# A nanobody against arginine decarboxylase, mutation by mutation

The starting design is a 120-residue nanobody that sits along a helix of arginine decarboxylase from Halobacteriales. All structures and binding effects here are computed, and none has been tested experimentally.

Target sequence: MLECDVCRDRQFTVIRIVWGTGRASTPKASFDVALAAANVHQYNLRRLSSVIPAGVTVEEVGRAPDLGPTGGALDAVLARQTSQPGTRAAAGLAWARGDDGTGIFYEEEHHDPATVRERLAAGIERGCELRGIDATSPDTCVVTADPEPEAYTTAVAAAVYGESERLC

Starting nanobody: QVQLQESGGGLVQPGGSLRLSCTASESIKNLVSMGWYRQISGKERELVARILIAFNTPDYSDSVKGRFTITRDNTKNTVYLQMNSLKRGDTAVYYCNAKFFDDQELEEIWGQGTQVTVSS

Structure prediction before any mutation:
Amino acid sequence: MLECDVCRDRQFTVIRIVWGTGRASTPKASFDVALAAANVHQYNLRRLSSVIPAGVTVEEVGRAPDLGPTGGALDAVLARQTSQPGTRAAAGLAWARGDDGTGIFYEEEHHDPATVRERLAAGIERGCELRGIDATSPDTCVVTADPEPEAYTTAVAAAVYGESERLC
Amino acid sequence: QVQLQESGGGLVQPGGSLRLSCTASESIKNLVSMGWYRQISGKERELVARILIAFNTPDYSDSVKGRFTITRDNTKNTVYLQMNSLKRGDTAVYYCNAKFFDDQELEEIWGQGTQVTVSS
Repeated sequence: MLECDVCRDRQFTVIRIVWGTGRASTPKASFDVALAAANVHQYNLRRLSSVIPAGVTVEEVGRAPDLGPTGGALDAVLARQTSQPGTRAAAGLAWARGDDGTGIFYEEEHHDPATVRERLAAGIERGCELRGIDATSPDTCVVTADPEPEAYTTAVAAAVYGESERLC
Repeated sequence: QVQLQESGGGLVQPGGSLRLSCTASESIKNLVSMGWYRQISGKERELVARILIAFNTPDYSDSVKGRFTITRDNTKNTVYLQMNSLKRGDTAVYYCNAKFFDDQELEEIWGQGTQVTVSS
């Protein structure tokens, strides 16, 4: 079937690391604000596991450019923490690449950023060992949202794979 | 069993400095973090400073940022905590801590502790 082969081709060359924080009177609204800070609130996010394919670059951009149609699907490895009023939120990623260009993300979230950093360190070490990646300098990104007494607080860090894809 | 040996505690005046060291009895495979916690009398142990091995970065509690510096000497299995501008609130027992994977399990070991007293 010719149509299936075309649909299976690689359609992107970049993974973008984005992040944001948000505060609001409800949990979902605080998440929406955090996504807006990263400029990805207009997409339907599909959570990926964590594998980095060969042949793509990873760019830390913080705030995404326009990635395509509103309401389209956007594939991402997502760390998100929404915390009760008065509680801090932290979310982070760590990643590493092997010699063949493949790699792995780890995502972690907690209300304590020190816990996020520790879990990322443990996770990426394990993830590299499982894959035979000799990563001497893995990368990391951790975002912390300060507590707000009267509002829910969300921290988001995401690795966004390519661009928005139209949902039929 | 790997053991942690601390040294360098003592009595110091406010504004003074101390340097703690912690040596592991042998190289720790799959080390995740190594550093220092403290226990202020009547309170639970709290993080002071540690090195996250995967990232080769220090991780400090807010109360010591800018005053304490942690460093690691890989050739000696040792971490050092340089403590400057000490305050009476820094008085505590300081414990060396290491976390590492033993096969599938995250393991944690502690030193015996060293007393730091900040008093005029």

Numbering is sequential along each chain and follows no antibody scheme. From CDR2, the nanobody's F55 nestles among target A94, L120, A121, I124, P138 and T140. Nanobody V32, L52, A54 and F101 cover the helix's small A121 and A122. Nanobody R50 and K99 form salt bridges with target E118, and nanobody D59 with target R117.

Each variant mutates the baseline, the best nanobody so far.

## L52A/F55V

L52 rests on target R117 and A121, and F55 fills the hydrophobic patch around target L120. The predicted interaction suffers badly when both shrink. No reliable pose emerges; lost nonpolar packing is the likely cause, though the mutations cannot be separated.

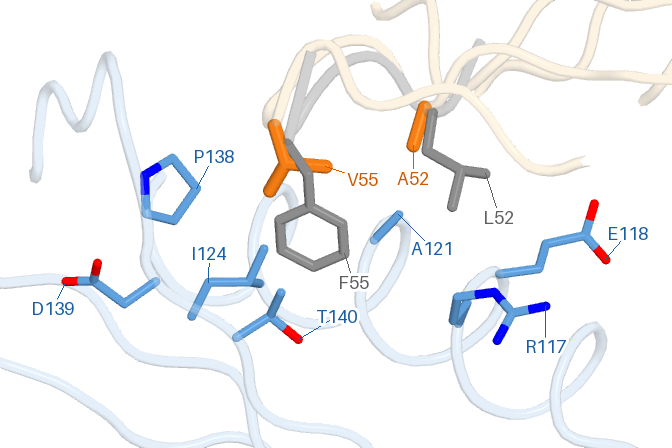
L52A/F55V is laid onto the baseline's pose near target R117, A121 and I124, with old side chains gray, new ones orange and target residues blue. In every panel, a dashed line is a polar contact in that particular model; only those that persist from model to model count as bonds in the text.

## A54F/F55V

A54 touches target A121, beside the patch under F55, so this pair moves the aromatic ring back one position. The variant is predicted to bind far more weakly than the baseline. Its placement is uncertain, suggesting that a ring at 54 cannot replace the one at 55.

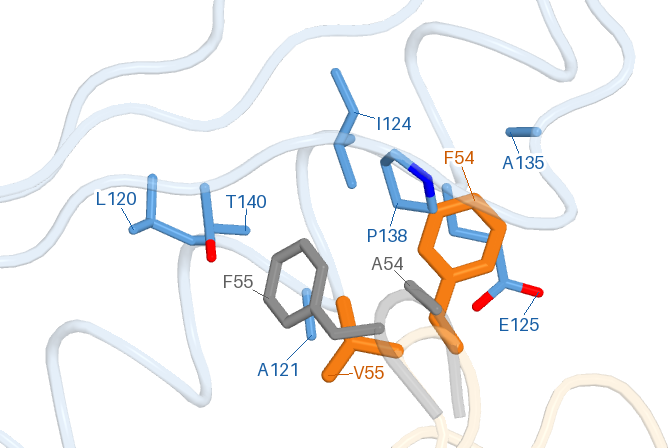
A54F/F55V is shown with target L120, A121, I124 and P138.

## R50K/F55M/F101Y

R50 pairs with target E118 and hydrogen-bonds to the backbone of target A114, F55 occupies its patch, and F101 covers target A122. The variant models as a severely compromised binder. It finds no convincing pose, and any of these seemingly conservative changes could be responsible.

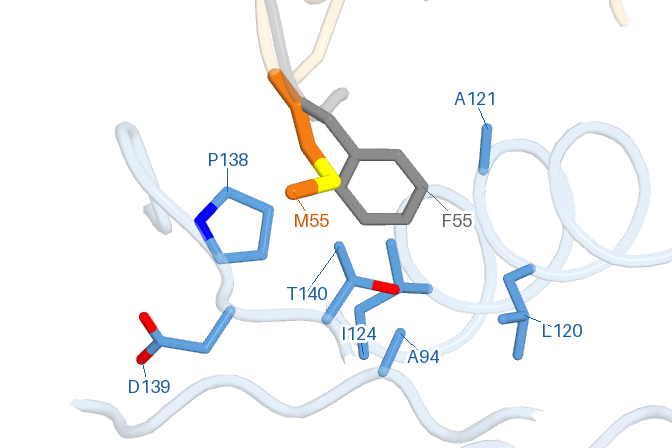
F55M is laid onto the baseline's pose among target A94, L120 and I124.

## A54I/E107V

A54 reaches only target A121, while E107 makes no steady contact. The variant is predicted to bind the target better, and both mutations enter the baseline.

I54 extends to target I124, E125 and P138. Target E118 also gains a hydrogen bond from nanobody S33 and packing from L52. Since V107 stays off the interface, the larger nonpolar side chain at 54 is the likelier contributor, although it is not tested alone.

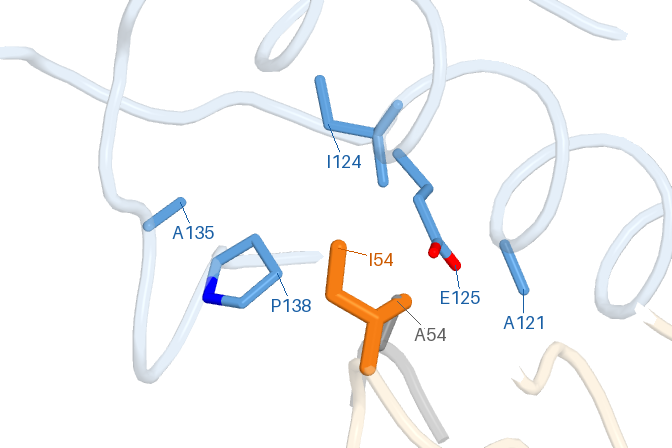
A54I is shown with target A121, I124, E125 and P138.

## T57S

T57 lies in CDR2 but has no lasting contact with the target. The modelled interaction is essentially unaffected, and the baseline keeps threonine. Serine makes no steady contact either, so the deleted methyl group probably has little to do at the interface.

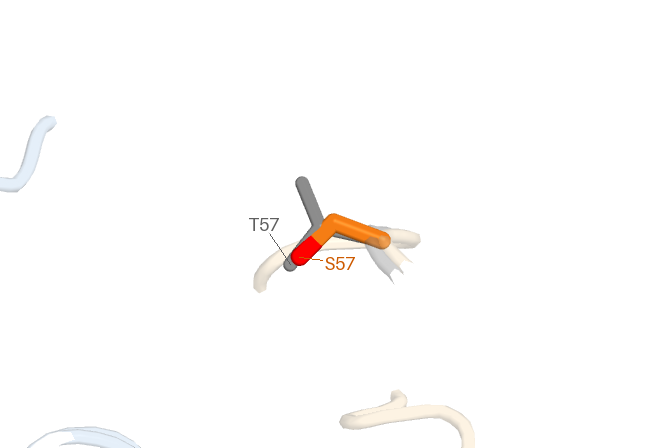
T57S is shown with no target residue close enough to draw.

## L31D/F55H/Q104Y

L31 grazes target E125, F55 sits in the hydrophobic patch, and Q104 hydrogen-bonds to target R126. Computed binding is far weaker than the baseline's. With no dependable pose, the reasons are conjecture: histidine brings polarity to a nonpolar surface, and aspartate may repel target E125.

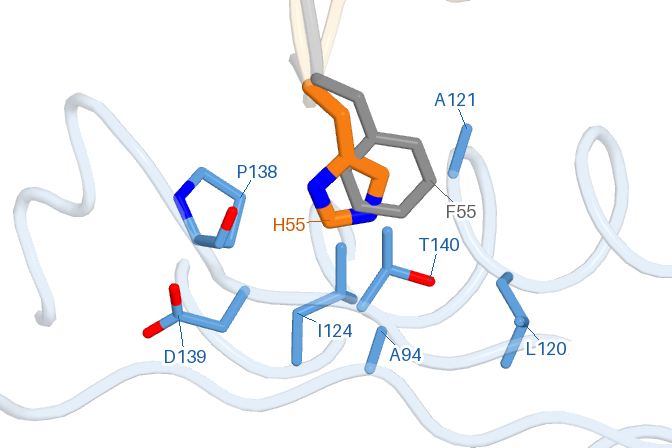
F55H is laid onto the baseline's pose near target L120, I124 and P138.

## V32I/L52F

V32 touches target A122, and L52 lies against target R117, E118 and A121. With both enlarged, the variant behaves in the model as a much poorer binder. It cannot be placed reliably. A rigid ring at 52 may fit badly against the helix, but the pair does not isolate that effect.

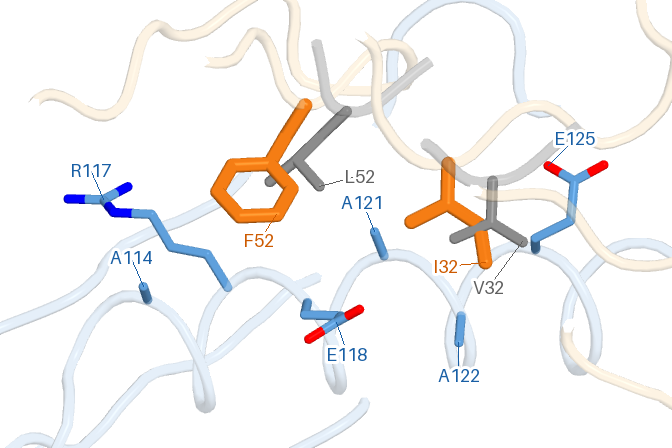
V32I/L52F is shown with target R117, E118, A121 and A122.

## N30D/L52F/F55W

N30 brushes target E125, while L52 and F55 pack around target A121. The variant is expected to bind the target far worse.

D30 puts negative charge near target E125 and E129. F52 keeps leucine's partners. W55 hydrogen-bonds to the backbone of target P138 but loses target A94 and I124, and nanobody S33 loses its hydrogen bond. Repulsion and poorer packing plausibly outweigh the new bond.

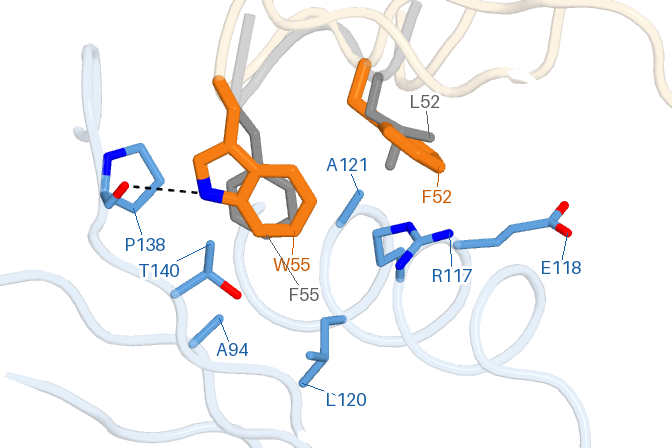
L52F and F55W are shown with target R117, L120, A121 and P138.

## V32K

V32 lies against the methyl group of target A122. The predicted interaction suffers greatly with lysine here. No trustworthy pose remains, probably because a long, charged side chain is costly to bury in a close nonpolar contact, even with target glutamates nearby.

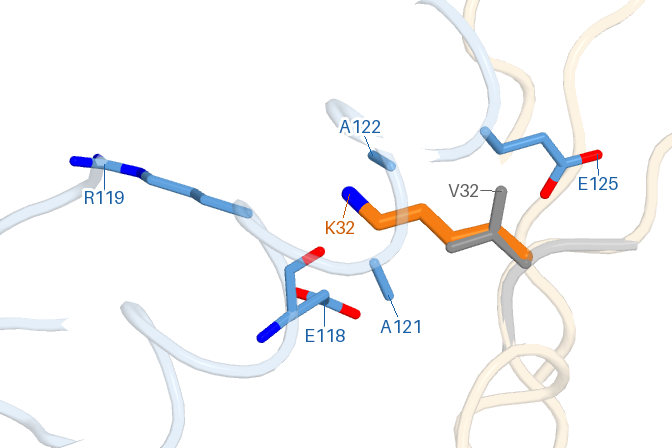
V32K is laid onto the baseline's pose beside target E118, A122 and E125.

## L31D/L52Q/F55M

L31 skims target E125, and L52 and F55 supply hydrophobic packing around target A121. This variant is predicted to bind much more weakly than the baseline. Its pose is unresolved. Added polarity and the missing ring may both contribute.

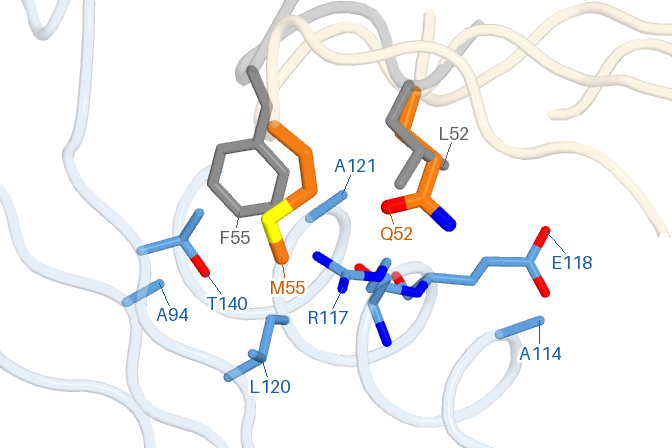
L52Q and F55M are laid onto the baseline's pose near target R117, L120 and A121.

## N30R

N30 makes only glancing contact with target E125. The variant models as a greatly improved binder and becomes the baseline.

R30 forms a salt bridge with target E125 and lies against both it and E129. In CDR3, F101 now reaches target E125, and Q104 makes a backbone hydrogen bond to target R126. Arginine's reach and positive charge seem to suit this acidic stretch, where aspartate earlier met like charges.

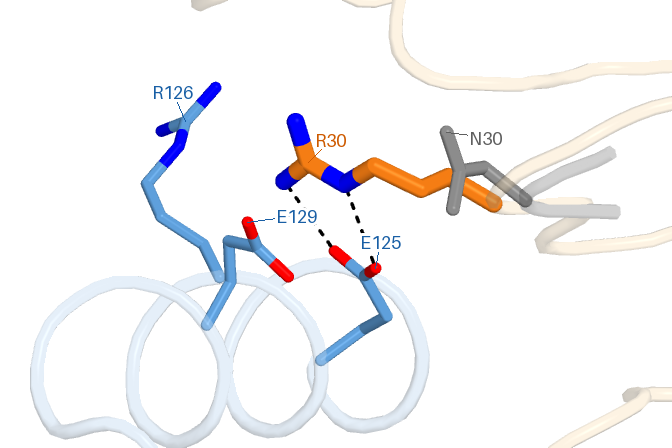
N30R is shown with target E125, R126 and E129.

## V32I/P58A/Q104P

V32 covers target A121 and A122, P58 makes no steady contact, and Q104 has its backbone bond to target R126. The variant is predicted to bind the target better, and all three mutations carry forward.

I32 adds contact with target E125, P104 preserves the backbone bond, and A58 stays off the interface. Nanobody S33, I54 and D59 gain packing against target E118, A135 and A114, respectively. Fuller packing or altered loop shape could explain the gain. The result also points to L52F as the likelier problem in V32I/L52F.

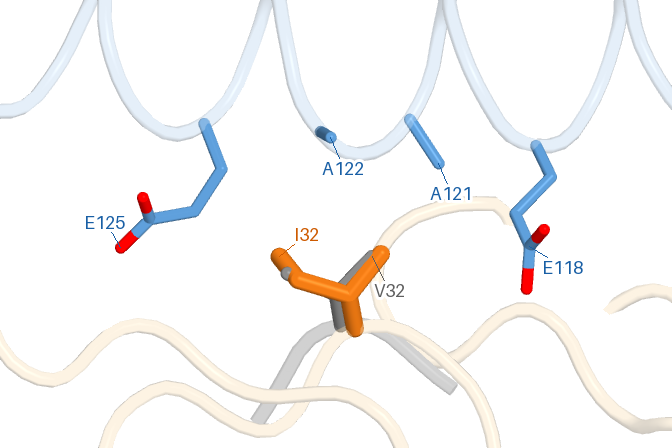
V32I is shown with target A121, A122 and E125.

## I32F/R50K

I32 spans target A121, A122 and E125, while R50 links target A114 and E118. The computed interaction suffers heavily.

F32 trades target E125 for E118. K50 keeps the salt bridge but loses arginine's packing and backbone hydrogen bond, and nanobody S33 lets go of target E118. Nanobody K65 and D103 also approach like charges, target R88 and E129. The bulky ring, the shorter lysine or both may shift the fit.

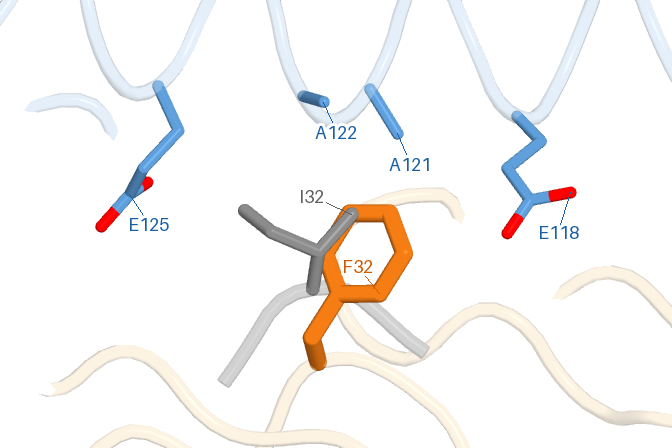
I32F is shown with target E118, A121, A122 and E125.

## S33R

S33 touches target E118 and hydrogen-bonds to it. Predicted binding is far weaker than the baseline's.

R33 does form a salt bridge with target E118, but nanobody P104 loses its bond to target R126. Nanobody R50 and K99 already pair with that glutamate, so another large cation may crowd the site for little return.

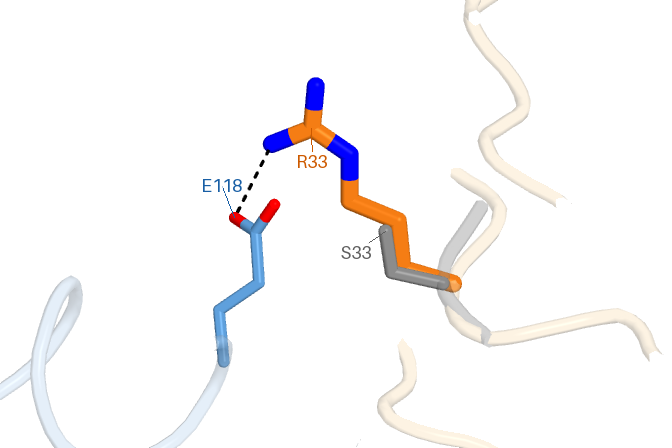
S33R is shown with target E118.

## R50G/F55E

R50 holds target A114 and E118, and F55 covers the patch around target L120. The variant models as a badly impaired binder. No credible pose is found, as might follow from deleting a salt bridge while putting a charge on a nonpolar surface.

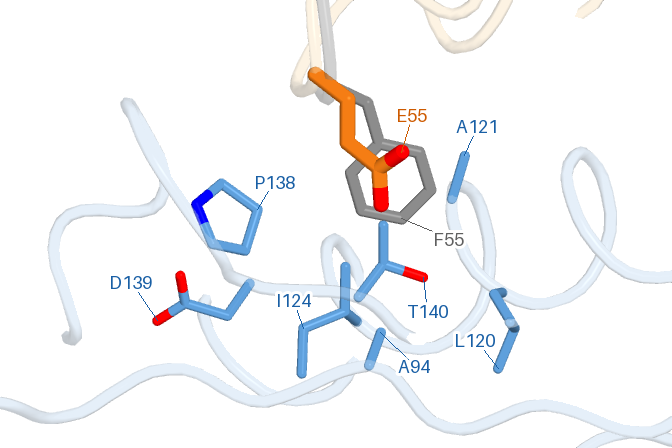
F55E is laid onto the baseline's pose among target A94, L120 and I124.

## I32A

I32 presses against target A121, A122 and E125. The alanine variant is expected to bind the target much worse.

A32 has no steady contact, and nanobody S33 and I54 lose some packing. Nanobody R30 exchanges packing on target E129 for a salt bridge, apparently too little compensation. Position 32 seems to need enough bulk to reach the helix.

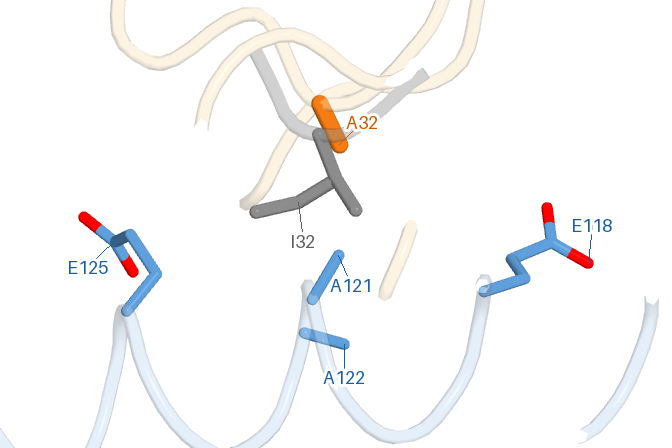
I32A is shown with target A121, A122 and E125.

## I54V

I54 contacts target A121, I124, E125, A135 and P138. The predicted interaction is about the same, and isoleucine stays. V54 retains only target A121 and P138, which suggests that the other contacts add little.

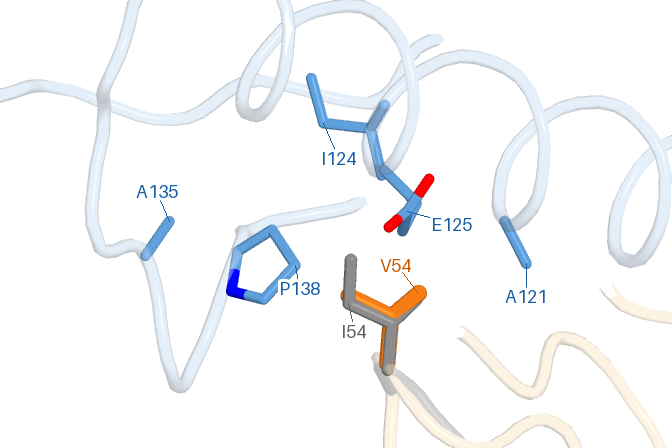
I54V is shown with target A121, I124, A135 and P138.

## I32M/F101W/L106V

I32 meets target A121, A122 and E125, F101 lies on target A122, E125 and R126, and L106 just reaches target A122. This variant is computed to bind far more weakly than the baseline.

M32 keeps only target A122, V106 loses contact, and nanobody S33 leaves target E118. W101 adds a hydrogen bond to target E125. Target E129 gains a salt bridge from nanobody R30 but loses its packing and faces the like charge of nanobody D103. Lost packing may again outweigh new polar bonds.

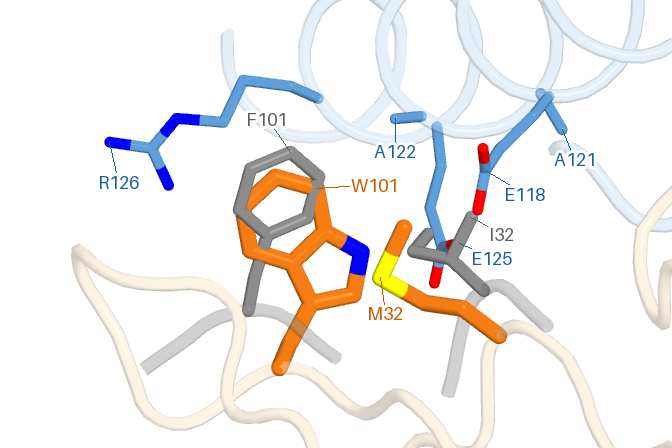
I32M and F101W are shown with target A122, E125 and R126.

## The resulting design

The best design is N30R/V32I/A54I/P58A/Q104P/E107V. Its interface is confidently modelled, and it is predicted to bind far better than the start.

Final nanobody: QVQLQESGGGLVQPGGSLRLSCTASESIKRLISMGWYRQISGKERELVARILIIFNTADYSDSVKGRFTITRDNTKNTVYLQMNSLKRGDTAVYYCNAKFFDDPELVEIWGQGTQVTVSS

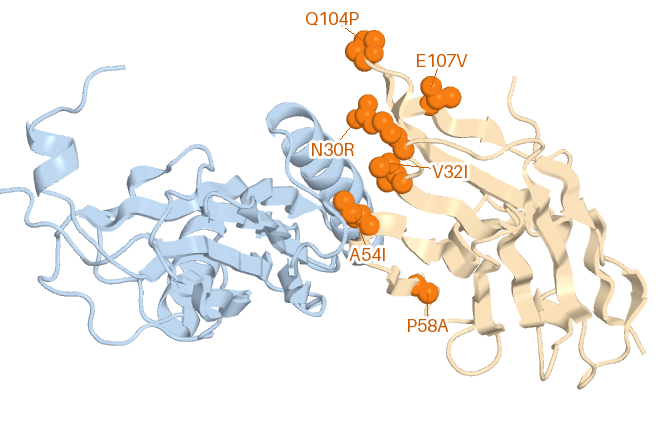
The whole complex shows the target in pale blue, the nanobody in pale orange and side chains that differ from the start as orange spheres.

## What this target wants from a binder

The predictions favor close nonpolar packing around target A121 and A122. On the nanobody, that means phenylalanine at 55 and 101, leucine at 52, and isoleucine or valine at 32 and 54. Every variant replacing L52, F55 or F101 fares much worse, though each also carries other mutations.

Around this core, they favor complementary polar groups: nanobody R30 by target E125 and E129, nanobody R50, K99 and a small S33 at target E118, and nanobody D59 at target R117. Position 104 reaches target R126 through a backbone hydrogen bond that proline preserves.

They argue most directly against lysine or alanine at 32 and arginine at 33. Less directly, they disfavor acids near target E125, polar side chains at 55, and rings at 32 or 52. In these models, an added salt bridge or hydrogen bond does not make up for disturbing the existing fit.